Interviewer: The target is D,D-heptose 1,7-bisphosphate phosphatase: MTVTVTRPPAADAMAPMAFFDRDGVLNEEVDYAFRIDQIVWVEGAFAAVRRLNRLGYRVVVVTNQSGVGRGYYTEDDVRSLHGQMNRIMLENGARIDAFYFSPHHPEAALAAYRADHEDRKPRPGMLLKAMRDFPTERERSFLVGDRDTDIQAAAAAGVRGFLFEGGNLDAFIAGQLERP

The starting binder is: MSEDLDIKVNIFAQYSGGGKPPRYTVILEIKTDDGETVPYFNLTEDELEEFLEEFEKAVEELRR

Predicted complex (target, then binder):
Amino acid sequence: MTVTVTRPPAADAMAPMAFFDRDGVLNEEVDYAFRIDQIVWVEGAFAAVRRLNRLGYRVVVVTNQSGVGRGYYTEDDVRSLHGQMNRIMLENGARIDAFYFSPHHPEAALAAYRADHEDRKPRPGMLLKAMRDFPTERERSFLVGDRDTDIQAAAAAGVRGFLFEGGNLDAFIAGQLERP
Amino acid sequence: MSEDLDIKVNIFAQYSGGGKPPRYTVILEIKTDDGETVPYFNLTEDELEEFLEEFEKAVEELRR
């Protein structure tokens, strides 16, 4: 019998941060995904996260989830999906260290979420909060996103943005890391 | 040698903004020769601490 306890890196450890968009980067975009059976992993997603884990990056998801504000699913649905996604990451030797999501949208159907909130990309709120929550080597940190709004959020937070346009995510990340 | 049971525990935070405290997701990977069960649950900080306290309390009562 073997019992192993796996925990994220210590919260007070200085590390570079790799920010990942969820939809269109880790999993294929299918609009308003909230169940694990809707997730099709992007090629190389596990390998990309595993590479960054081994290089000492703190790996963080930052995702707009306006489906919550639209009433299509709840914050608990999002947290449940993220739990299942990270379980699959762990089964593949990879680890996401934290998830940040914004349920807000200026035109949200649910009034509690109707706002141009600082967390909603292209605004940098989620990235800035993550860097306040964890000591971060910002010059080595980056965001991978598939939309201009992701790149704009990265710029506003003072980190590099890499625009992923499809293909193998690990090959893309490895290529970006080879450039000074 | 026997590989009859393997248990892994992972805990991570999820943040939904607006100054709200995070939720902690606990993932238990329980593997046996017959298969795998992977329960997970999302807890407030207070619920996580209560869970840990109840577990420790149960172990202490067995040791009396």

Designer: All structures and binding effects here come from computation, not measurement.

Interviewer: What does R23T+E29T do to the binder?

Designer: Computed binding holds steady. T23 still touches target R79 but loses the salt bridge to target D76. Both mutations also remove like-charge pairings, with target R79 and E91, so the effects may cancel.

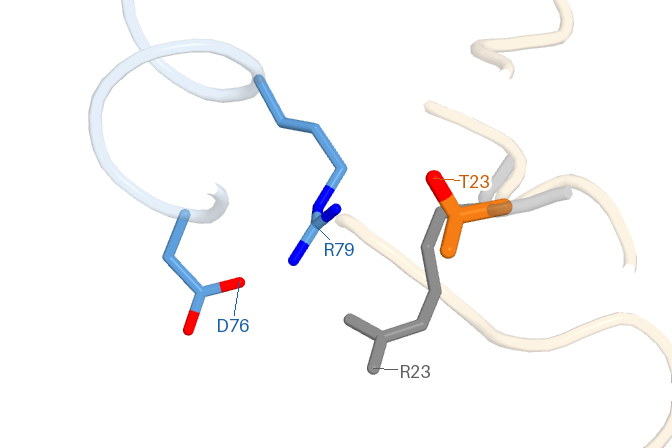
R23T near target D76 and R79, with the old side chain gray, the new one orange and target residues blue. Only one of the repeated predictions is pictured each time, with dashes for its possible hydrogen bonds; some don't hold up in repeat predictions, and the text doesn't count them.

Interviewer: And F12M+K20Y?

Designer: That variant is a poorer predicted binder. M12 keeps the ring's contacts with target N86 and F99, while Y20 gives up a salt bridge to target E75. Losing either the ring or the charge could be responsible.

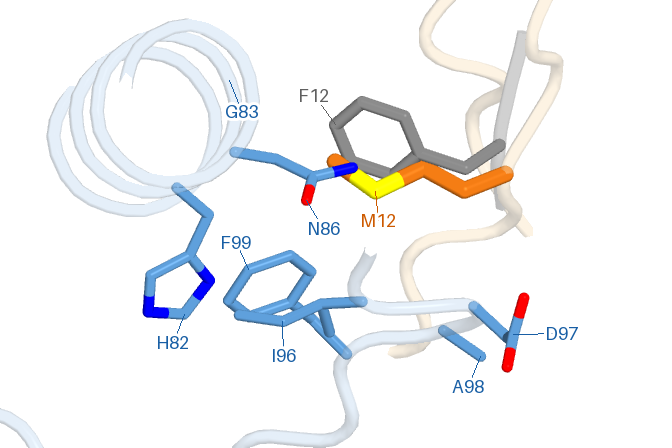
F12M near target N86 and F99.

Interviewer: What about K8A+F12E?

Designer: Computed binding drops sharply, with no reliable placement for the binder. K8 only grazed target T4, so I suspect the charge replacing the ring beside target F99.

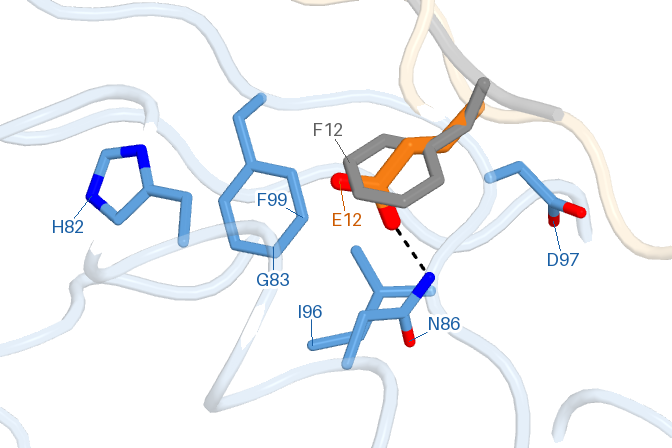
F12E near target H82, N86 and F99.

Interviewer: How does L5I+V9A+N42D fare?

Designer: The modelled interaction is about as strong as before. I5 and A9 keep their backbone hydrogen bonds to the target's N-terminal strand. A9 loses contact with target V5, which D42's new salt bridge to target R79 may offset.

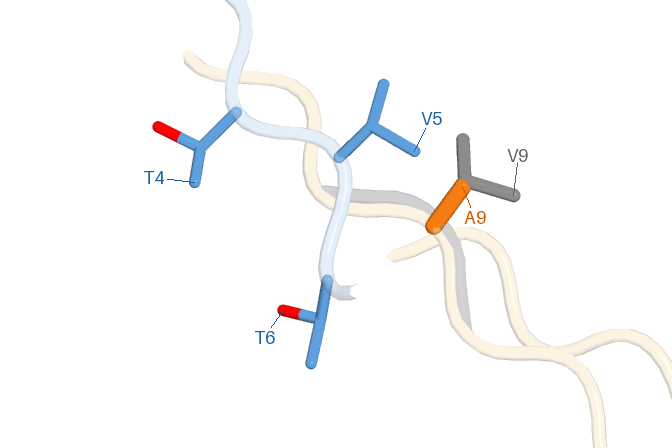
V9A beside target T4, V5 and T6.

Interviewer: And D6S+R23Y?

Designer: Computed binding is essentially unchanged. Position 6 stays peripheral, and Y23 rests against target R79 without the bridge to D76, which again looks dispensable. The starting design remains the current lead.

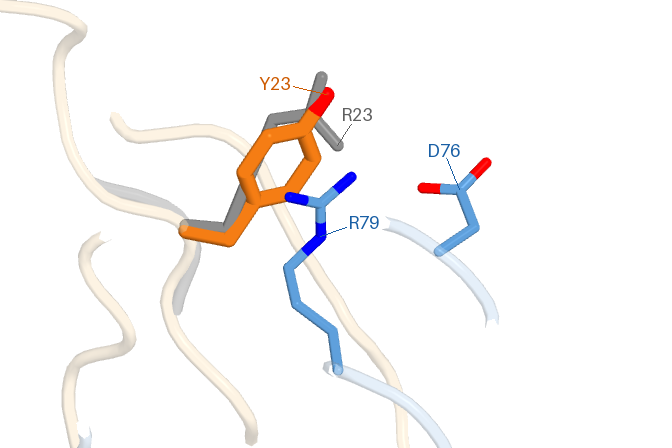
R23Y near target D76 and R79.

Interviewer: What happens with L5I+A13L+Y40K?

Designer: It is expected to be a much stronger binder and becomes the current lead. L13 keeps its backbone bond to target F99 and now reaches the Y100 ring. I5 adds a backbone bond to target T4, while K40 sheds tyrosine's hydrogen bonds to target S80 and Q84. Binder Y15 also gains a hydrogen bond to target D119. Leucine's added nonpolar contact is a plausible cause, though it isn't isolated.

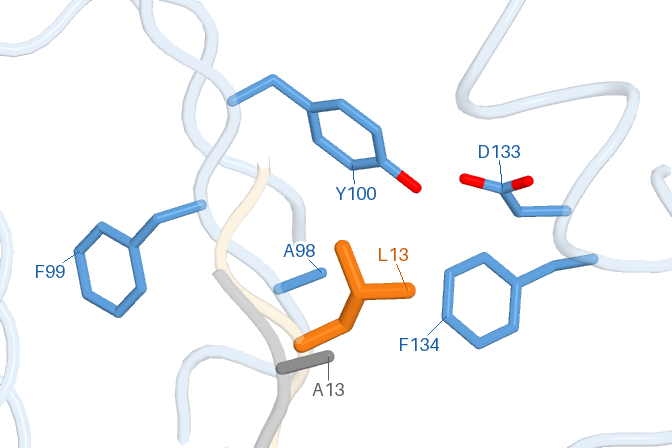
A13L near target A98, F99 and Y100.

Interviewer: What about D6E+Q14N+Y15W?

Designer: The modelled interaction gets weaker. Position 6 stays marginal. The shorter N14 still bonds to target R79 and H82 but no longer reaches F99, and W15 lacks the hydrogen bond to target D119. Either loss could matter.

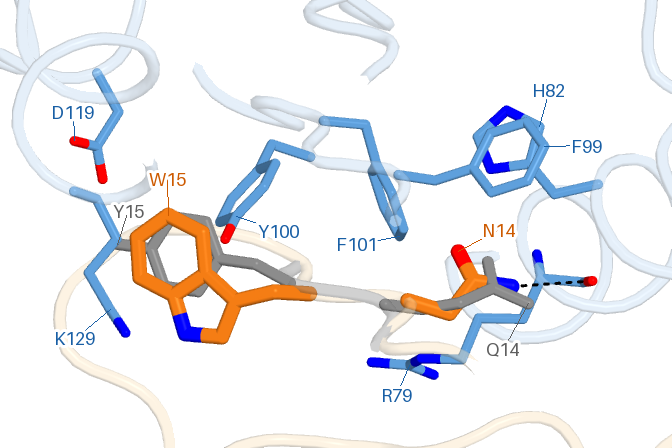
Y15W and Q14N near target R79, H82, F99 and D119.

Interviewer: And L13E+Q14P?

Designer: This is a far poorer predicted binder, with no dependable bound structure. Glutamate puts charge where leucine met target Y100. Proline cannot make glutamine's side-chain hydrogen bonds and probably distorts the binder's strand.

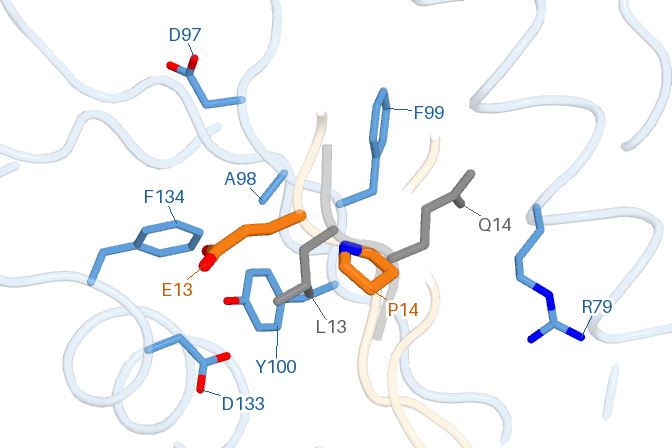
Q14P and L13E, laid onto the earlier design's pose, near target R79, F99 and Y100.

Interviewer: How about D6N+I27V?

Designer: Computed binding goes down. N6 remains at the fringe. I27 lay against R87 and L90 on a target helix, whereas the smaller valine meets only G83, suggesting that the extra reach helps.

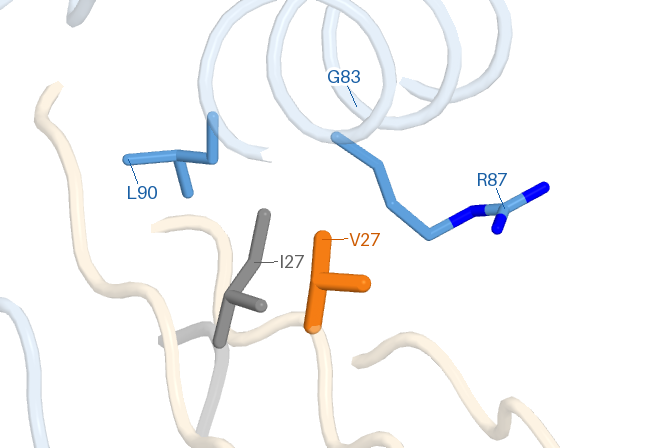
I27V near target G83, R87 and L90.

Interviewer: What does L13I+Q14E+S16A do?

Designer: It is expected to be a much weaker binder, and its placement is uncertain. Isoleucine changes the branching beside target Y100, glutamate cannot donate glutamine's hydrogen bond to the backbone of target R79, and alanine removes the hydroxyl bonded to target E75. I can't separate their effects.

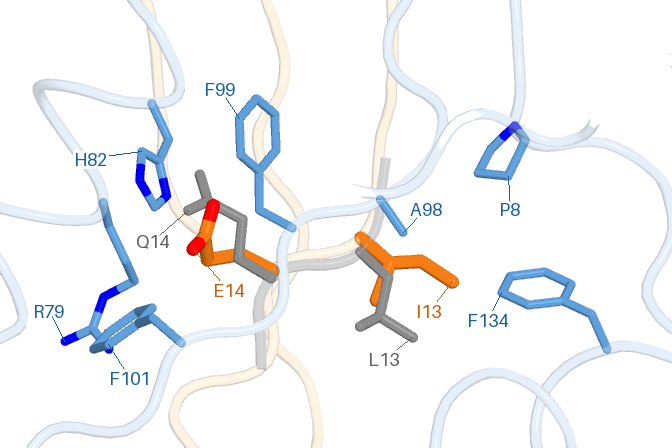
Q14E and L13I near target R79, H82, A98 and F99.

Interviewer: And L13T+P39A+F41L?

Designer: The modelled interaction gets much weaker. T13 keeps the backbone bond to target F99 but loses contact with Y100, which fits a need for leucine's nonpolar reach. Positions 39 and 41 make no lasting target contact, though they could affect the binder's fold.

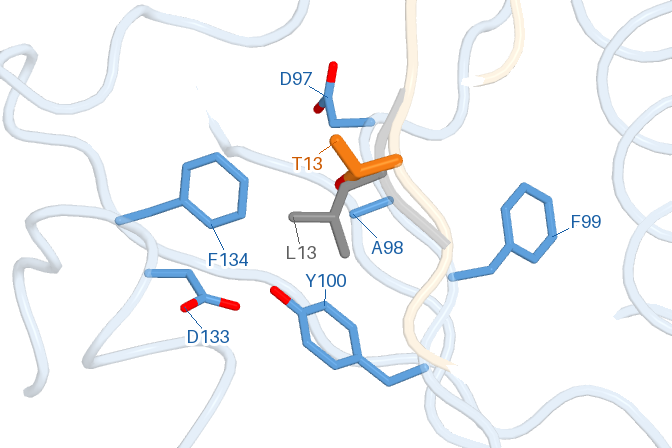
L13T near target A98, F99 and Y100.

Interviewer: What about K8R+K40I?

Designer: Computed binding goes up, making this the current lead. R8 merely brushes the target. K40 only skimmed target G83 and Q84, but I40 sits against both and against R87. A nonpolar side chain probably suits that helix face better than a positive charge near arginine. Binder N10 also gains a hydrogen bond to target R95.

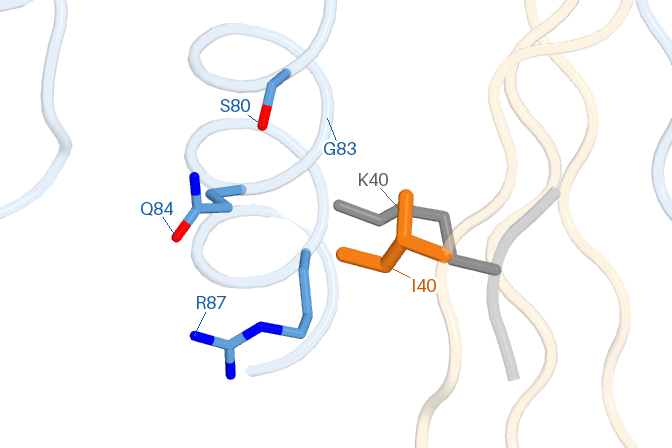
K40I near target G83, Q84 and R87.

Interviewer: How does S2K+R23Y+E36K fare?

Designer: It is a poorer predicted binder. Neither lysine engages the target, and Y23 still touches target R79. Elsewhere, binder Y15 loses target D119, and binder G17 loses its backbone bond to target F101. R23Y appeared earlier without a penalty, and the mutated residues' own contacts don't explain this decline.

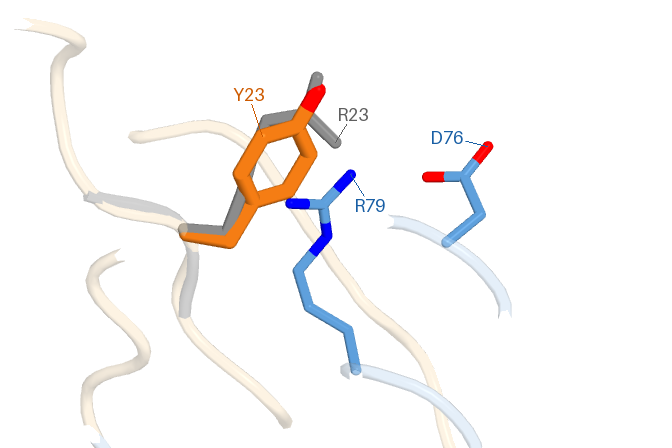
R23Y beside target D76 and R79.

Interviewer: And V9I+N10Y+I40Y?

Designer: The modelled interaction gets weaker. I9 loses the backbone bond to target T4 and touches R7 instead of V5, suggesting that the strand pairing slips. Y10 lies against target R95 without asparagine's hydrogen bond, and Y40 retains only target G83. Any of these could contribute.

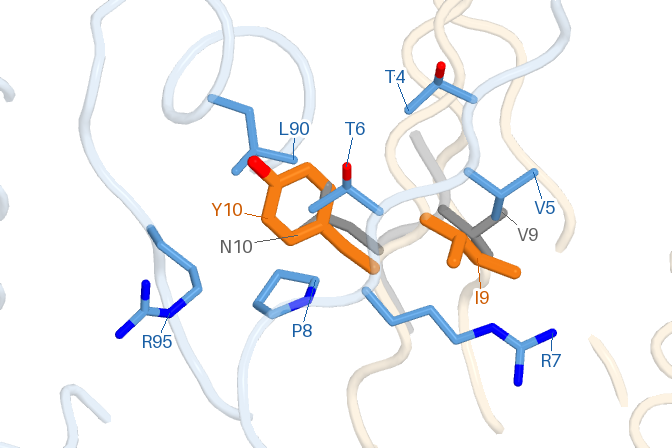
V9I and N10Y near target T4, V5, R7, L90 and R95.

Interviewer: What happens with L13H+I27A?

Designer: Computed binding falls steeply. H13 keeps target A98 and the F99 backbone bond, but trades Y100 for P8 and F134. A27 loses target N86, R87 and L90. Both mutations probably thin the nonpolar contact.

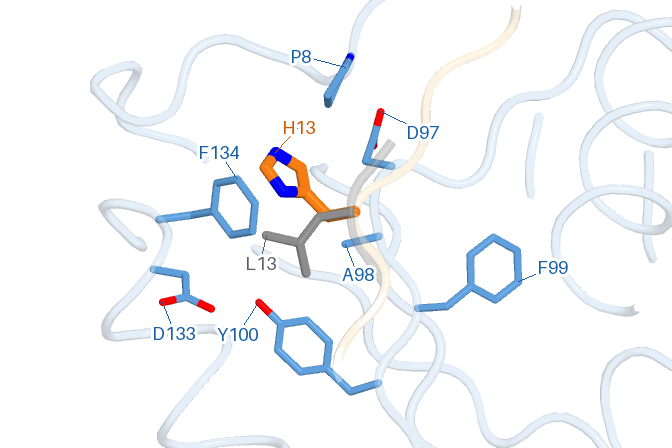
L13H near target P8, A98, Y100 and F134.

Interviewer: What about Y15W+Y24R+L52M?

Designer: I expect a weaker binder. W15 again keeps its backbone bonds but lacks the hydrogen bond to target D119, hinting that tyrosine's hydroxyl matters. However, R24 also loses a faint contact with target P8, and M52 only grazes target R7, which leucine lay against.

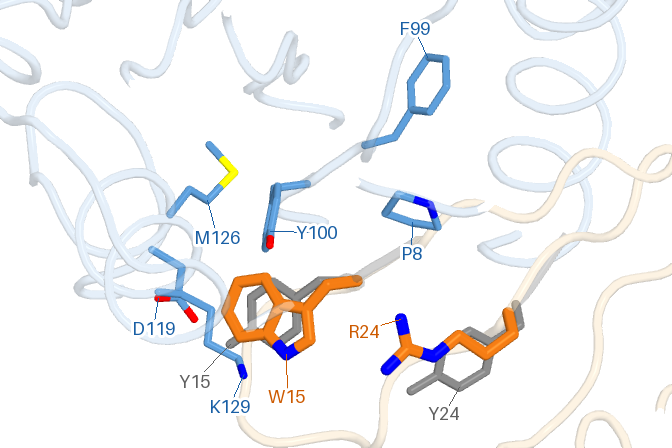
Y15W and Y24R near target P8, Y100, D119 and K129.

Interviewer: And R8E+S16H+R23Y?

Designer: It is a far poorer predicted binder, with no trustworthy docked arrangement. Histidine may be too bulky where serine bonded to target E75 and touched F101, though the charge reversal at position 8 and the tyrosine at 23 could contribute.

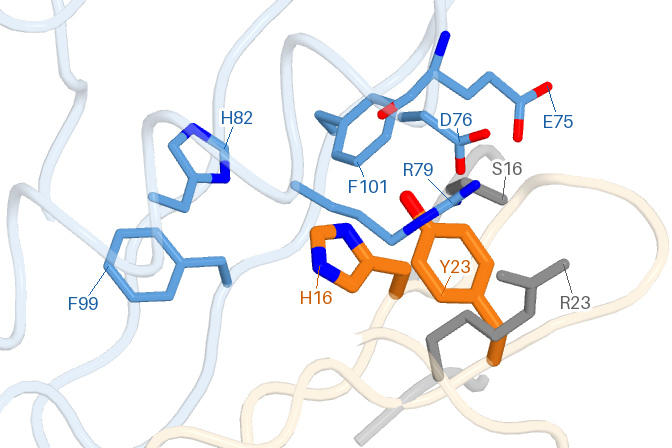
S16H and R23Y, laid onto the earlier design's pose, near target E75, R79 and F101.

Interviewer: Which design comes out best?

Designer: The current lead, which is a far better predicted binder than the start and has a confidently modelled interface. It carries L5I+K8R+A13L+Y40I: MSEDIDIRVNIFLQYSGGGKPPRYTVILEIKTDDGETVPIFNLTEDELEEFLEEFEKAVEELRR

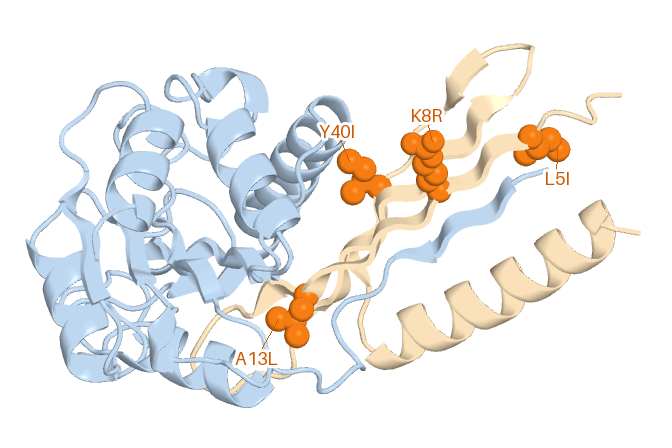
The whole final complex, target pale blue and binder pale orange, with side chains that differ from the start as orange spheres.

Interviewer: What does this target want from a binder?

Designer: The predictions favor a long strand whose backbone pairs with two target segments, T2 to T6 and F99 to F101. Along it, they favor aromatic F12 against target N86 and F99, leucine at 13 against target A98 and Y100, and glutamine at 14 bonding to target R79 and H82. Y15 supplies a hydroxyl for target D119, while small, polar S16 and positive K20 meet target E75. Isoleucines at 27 and 40 cover the target helix from G83 to L90.

They disfavor charged or polar residues at 13, glutamate at 12, replacing Q14, tryptophan at 15, bulk at 16 and shrinking 27. The salt bridge from position 23 seems optional. Because every variant combines mutations, each single-position preference remains an inference.